# Mutating a minibinder against a bacterial CaMKII association-domain protein

The starting design is a 66-residue minibinder that lays its second helix against a bacterial protein containing a calcium/calmodulin-dependent protein kinase II association domain. All structures and binding effects described here are computed, and none has been measured.

Target: MTKNDIEALFDEWNGALQSGDPAHVTALYERDAILLPTISNQVRHNHAEISDYFSDFLALGPWGRIDEANIRRFDGLAINSGIYTFQFNDGSSVQARFSFVYRWNGSRWMIIEHHSSRLPECGQPG

Starting design: QSISDEEIELAIRLIIAYKTFRKQLRKLKRKLKNNGGGISPADYLEYLFAKSRFRRFLRRFRKMMS

Backbone model:
């Protein structure tokens, strides 16, 4: 597995956001994947809960880009951690720190854990 | 007519979503009073997310009760 292959997984996920359908995004996660989302305090533990989050997140019209990626590969696992920026339909944007953990299932990479958190220094004066 | 468990559960979810939306709205109002321009993009997006969630559950509740 090369660095370019894992970078493509973000593009696939980001394209699913732009579909407007929470089911398309949720399908990229394993059934028991854990999502720690940027703008909700609730940890999501399965497809129903993950889809619930994206039902409201997608309503904001998100479009993402990677600002920094750090890809590490382990036997059957790949981790991409860094910073990404989302832009939304209202013209606003937010930067966040992320980690995507992917697991190879024999056919494709699936998201098993996704953490996204606000930058602690974002929005501070000075 | 009796109220189903599904109707009760949706009503509870709606109440929680409303409380969260109200909390976010109060936070924005407080920041406007204290700083006039201290609302960050992240604060505004949290408000918009809570608003979307409240409206989504309100629509579902209304549809279930119709």

The binder's Ala42, Asp43 and Glu46 gather around target Arg118. Its Leu45 rests on target Phe88 and Val94, and its Phe49 on target Ile39, Ser40, Tyr53, Asp56 and Phe57. Farther along, binder Ser52, Arg53 and Arg56 face an acidic patch, the target's Asp52 and Asp56. Every mutation below is in the binder.

## P41V/L45M/F49L

What follows from exchanging three nonpolar residues along helix 2? The mutant ranks far worse than the start. Met45 trades target Val94 for Ile39, while Leu49 gains target Leu60 but loses Ser40 and Tyr53. Val41 reaches target Val94, but binder Glu46 loses its salt bridge to Arg118. The nonpolar fit probably suffers, though no single mutation can be blamed.

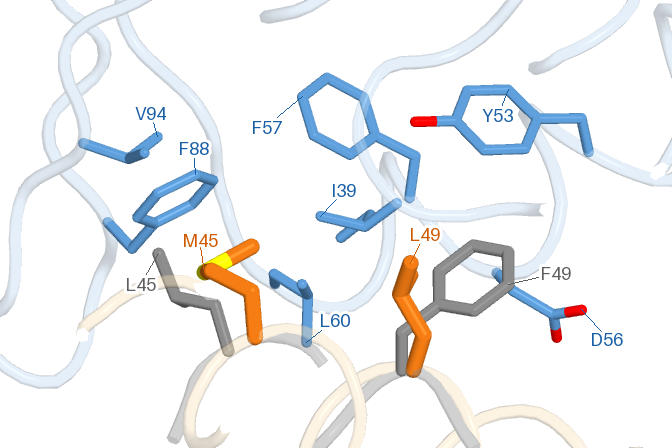
F49L and L45M near target Ile39, Tyr53, Phe88 and Val94, with old side chains gray, new ones orange and target residues blue. In every panel, a dashed line is a polar contact in that particular model; a bond that most other predictions lack is treated as absent in the text.

## Y44F/L48R/F49K

How does this face of the helix respond to two positive charges and one less hydroxyl? Predicted binding is greatly reduced, and the mutant cannot be placed reliably. Tyr44 and Leu48 only graze the target, so a likelier cause is putting lysine where Phe49 meets a largely nonpolar surface.

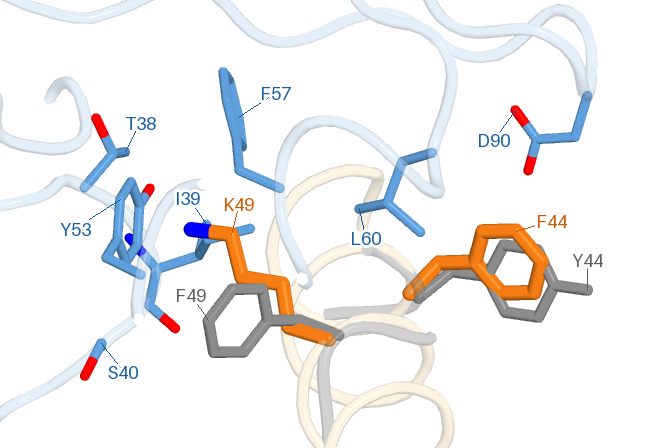
F49K and Y44F, overlaid on the earlier pose, near target Ile39, Tyr53, Phe57 and Asp90.

## R53I

What if Arg53, in helix 2, becomes isoleucine? The predicted effect is strongly negative, leaving the binding pose uncertain. Isoleucine cannot form the arginine's salt bridges with target Asp52 and Asp56. These apparently outweigh any repulsion from nearby target Arg44.

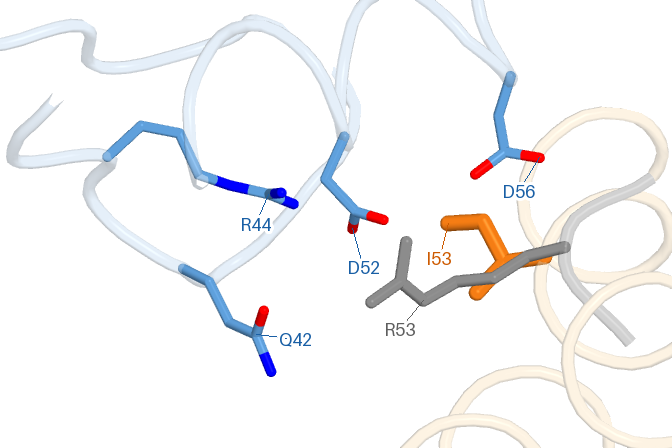
R53I near target Gln42, Arg44, Asp52 and Asp56.

## A42S/D43G/R56V

What happens with mutations at both ends of the binding face? This mutant ranks far worse and has no dependable pose. Gly43 cannot pair with target Arg118, nor Val56 with the acidic patch, and Ser42 makes a packing position polar. Glycine may also loosen the helix.

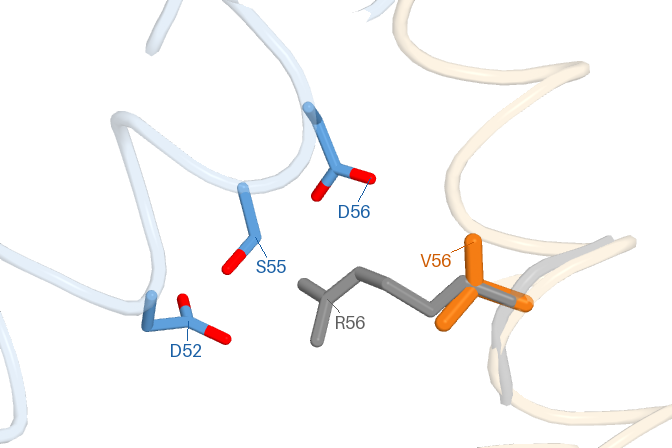
R56V, overlaid on the earlier pose, near target Asp52, Ser55 and Asp56.

## S52D

How does aspartate compare with serine at helix position 52? Predicted binding is sharply reduced, with no clear placement on the target. Ser52 hydrogen-bonds to target Asp56, so the mutation presumably replaces a donor with a repelling negative charge.

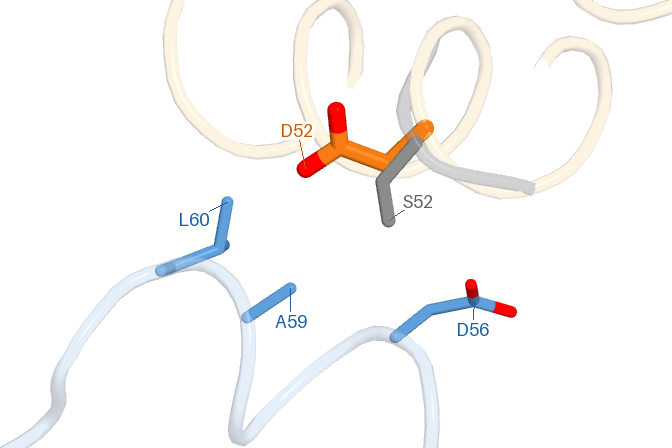
S52D, overlaid on the earlier pose, near target Asp56, Ala59 and Leu60.

## L45F/F49L/R56W

What comes of swapping the central leucine and phenylalanine and adding a tryptophan? The predicted effect is heavily negative, and the pose is unresolved. Phe45 may crowd target Phe88 and Val94, while Trp56 gives up the arginine's salt bridges. Both mutants carrying Leu49 fare badly, but neither isolates it.

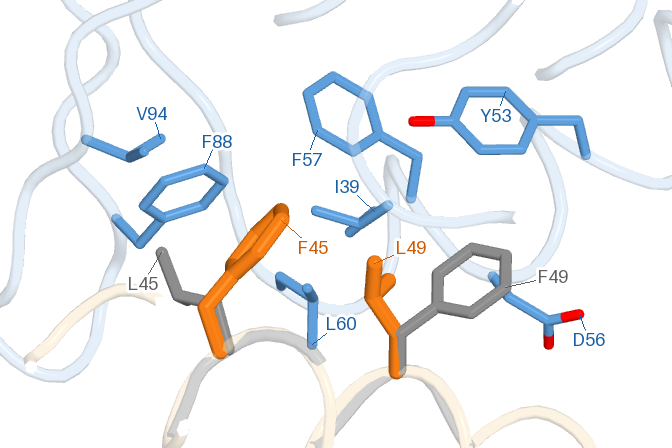
F49L and L45F, overlaid on the earlier pose, near target Ile39, Phe57, Phe88 and Val94.

## S40A

What does alanine do in the loop before helix 2? Predicted binding is essentially unchanged. Both side chains merely brush target Arg118, suggesting that the hydroxyl contributes little. Ser40 stays.

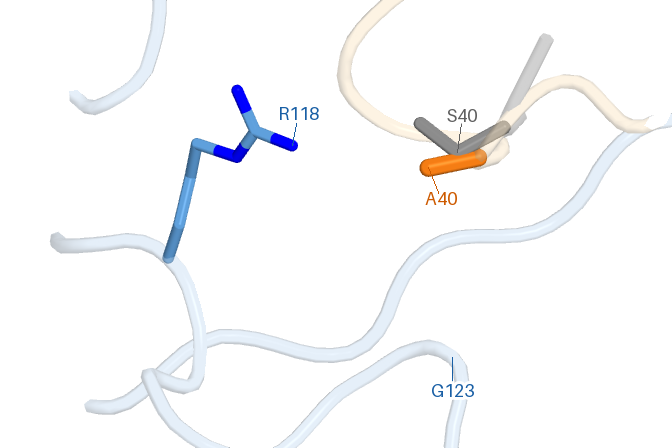
S40A near target Arg118 and Gly123.

## L45E/S52T/R53S

How do three polar replacements in helix 2 fare? The mutant ranks far worse, without a trustworthy pose. Glu45 brings charge to the nonpolar site at target Phe88 and Val94, and Ser53 removes a charge already shown to matter. The effect of Thr52 cannot be separated from these.

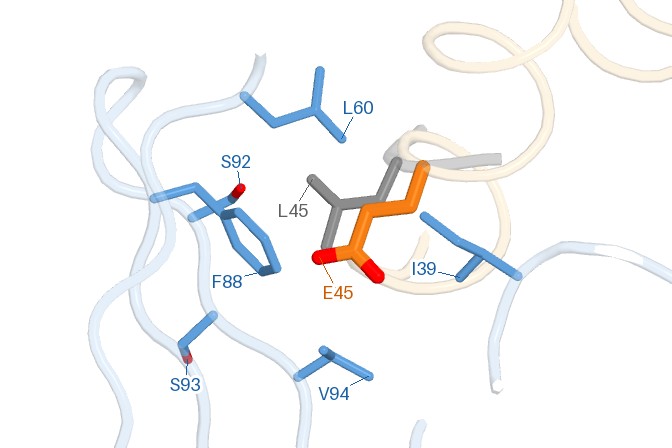
L45E, overlaid on the earlier pose, near target Ile39, Phe88 and Val94.

## D43L/Y44Q/E46Q

What if two acids early in helix 2 become neutral and Tyr44 becomes glutamine? Predicted binding is much reduced. Gln44 gains a hydrogen bond to target Asp90, but Leu43 and Gln46 make no lasting contact. Leaving target Arg118 without an acidic partner is the likely cost.

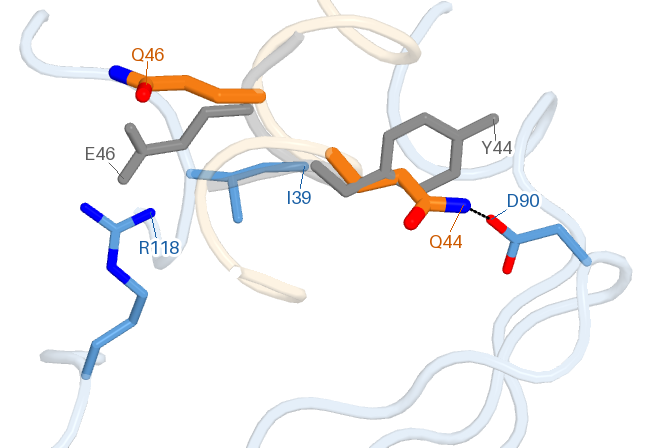
E46Q and Y44Q near target Ile39, Asp90 and Arg118.

## A42W

What does a large ring do in place of Ala42, near the start of helix 2? The mutant ranks better and becomes the best design so far. Alanine touches only target Arg118, whereas tryptophan also reaches Thr38, Ile39, Val94 and Ala96. Covering this largely nonpolar surface seems to more than repay the loss of binder Asp43's salt bridge to Arg118.

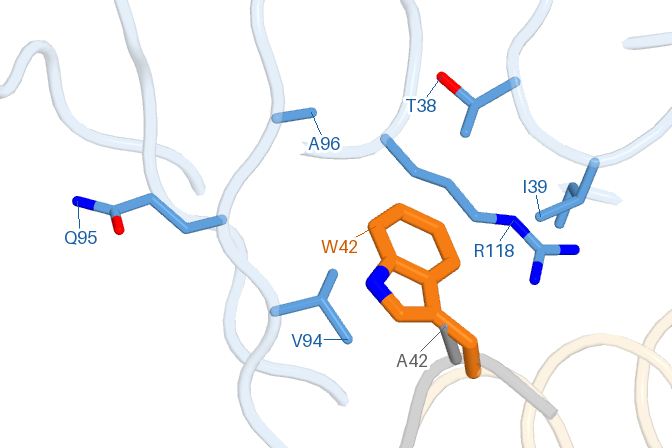
A42W near target Thr38, Ile39, Val94, Ala96 and Arg118.

## Y44K/E46D/S52H

With Trp42 in place, what do three more changes to helix 2 bring? Predicted binding is improved, and all three are carried forward. His52 keeps the hydrogen bond to target Asp56 and now rests against Ala59. Asp46 preserves the Arg118 salt bridge but leaves Ile39, and Lys44 only skims target Asp90, where tyrosine had been packing.

Binder Phe49 also loses target Ser40, and Arg53 loses a backbone hydrogen bond to target Asp56. The histidine's extra reach could explain the gain, but it is not tested alone.

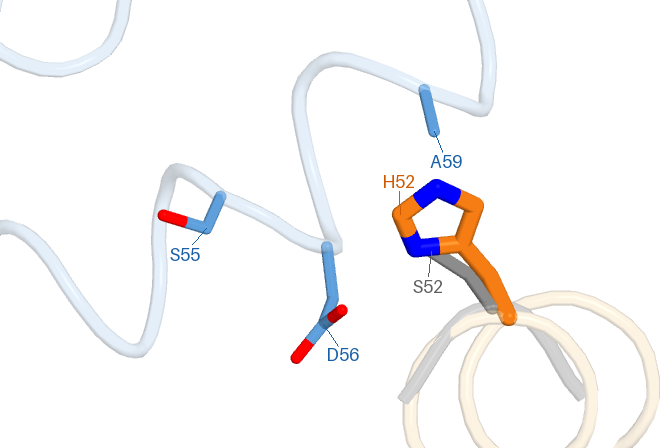
S52H near target Ser55, Asp56 and Ala59.

## L14V

How does a smaller side chain in helix 1 compare with the best design so far? It ranks about the same and is not kept. Neither leucine nor valine has a steady contact with the target.

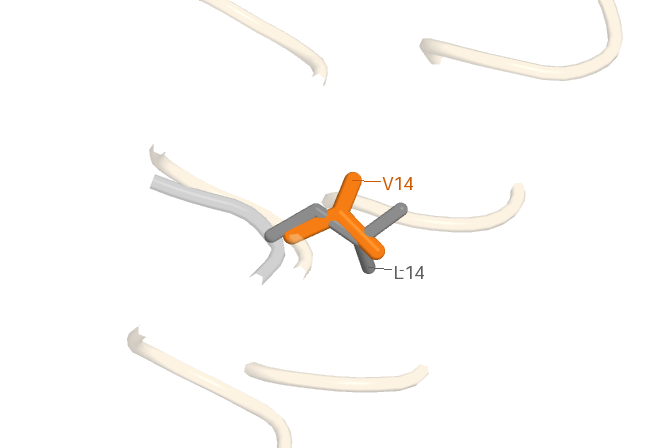
L14V, with no target residue close enough to draw.

## I3L/D5E/K31L

What about changing the N-terminal loop and helix 1 together? The predicted effect is neutral, so the mutations are dropped. All three positions stay off the interface, which probably explains why even removing Lys31's charge goes unnoticed.

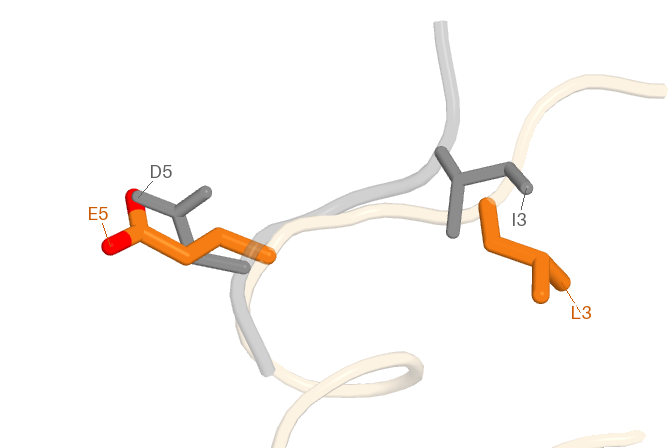
I3L and D5E, with no target residue within drawing range.

## L48M

How does methionine fare at position 48 of helix 2? Predicted binding is about unchanged, and leucine remains. Both lean on target Asp90, so either nonpolar chain seems adequate here.

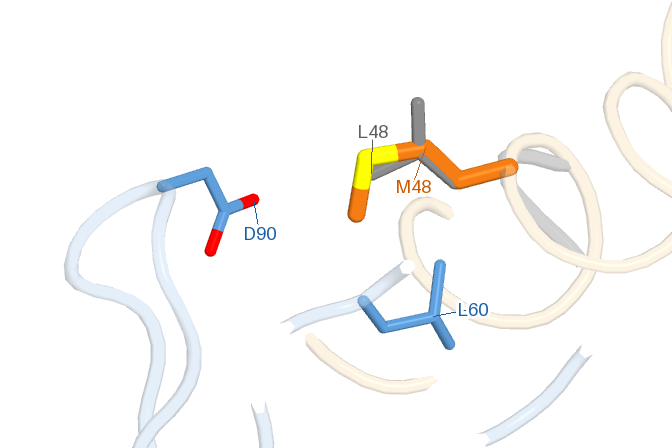
L48M near target Leu60 and Asp90.

## I3L/I16K/F57L

What results from mutating the N-terminal loop and both helices? The mutant ranks level with the best design so far and is set aside. Positions 3 and 16 remain out of contact, and Leu57 loses the phenylalanine's faint touch on target Asp52. Binder Arg13 gains a salt bridge to that aspartate, without a net predicted benefit.

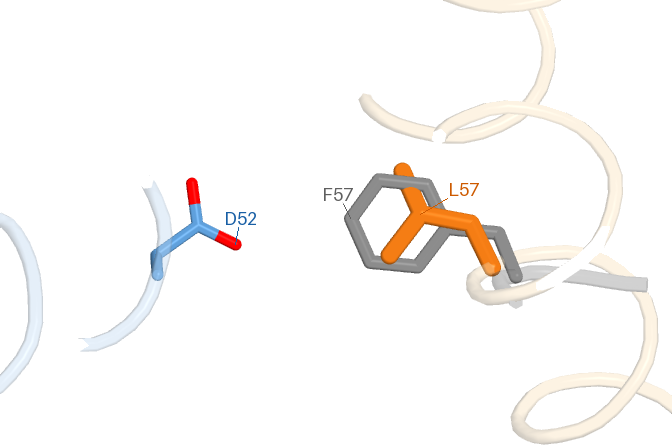
F57L near target Asp52.

## L10Q

What if Leu10 in helix 1 turns polar? The predicted effect is negligible, and Leu10 is retained. Neither side chain engages the target.

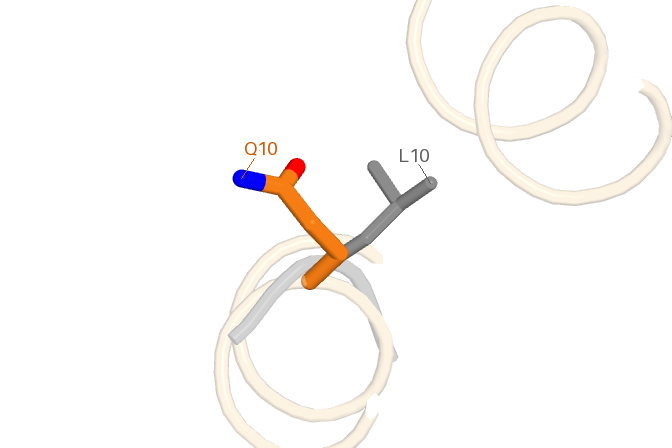
L10Q, with no target residue near enough to show.

## K33R/K51R/F61Y

How do conservative swaps in the connecting loop and helix 2 fare? They leave predicted binding much as it is and are not adopted. None of these positions holds the target, before or after.

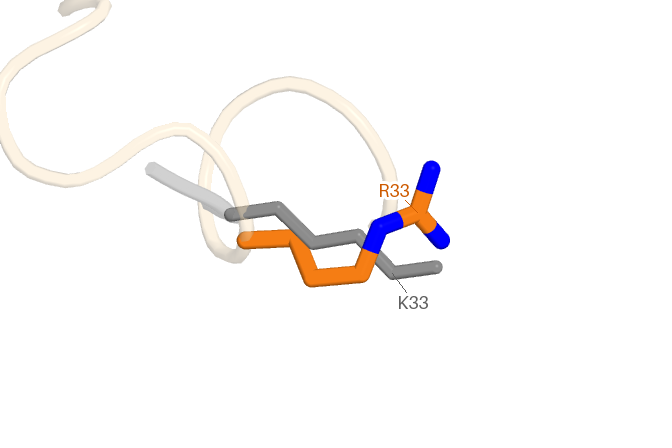
K33R, with no target residue close enough to draw.

## The best design

The best design overall carries A42W/Y44K/E46D/S52H. It ranks far better than the start, and its interface is predicted with confidence.

Final sequence: QSISDEEIELAIRLIIAYKTFRKQLRKLKRKLKNNGGGISPWDKLDYLFAKHRFRRFLRRFRKMMS

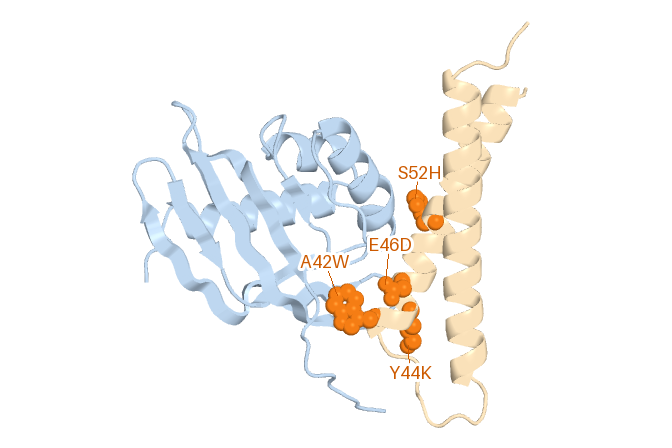
The whole final complex, with the target pale blue, the binder pale orange and side chains that differ from the start as orange spheres.

## What this target wants

The predictions favor a helix with a nonpolar center and complementary charges on either side. Binder position 42 benefits from a large aromatic, with tryptophan spanning target Thr38, Ile39, Val94, Ala96 and Arg118. Leu45 suits target Phe88 and Val94, and Phe49 suits target Ile39, Tyr53, Phe57 and Leu60, although both are only ever changed alongside other mutations.

An acid at binder position 46 pairs with target Arg118, while Asp43's salt bridge appears dispensable once Trp42 is present. Opposite target Asp52 and Asp56, the predictions favor arginine at binder positions 53 and 56, with the firmer evidence for 53, and a hydrogen-bonding histidine or serine at 52.

They disfavor aspartate at 52 and isoleucine at 53. Less certainly, they also disfavor charge at 45 or 49 and neutralizing both acids near target Arg118. Position 48 accepts leucine or methionine, and the mutations tried away from the interface make little predicted difference.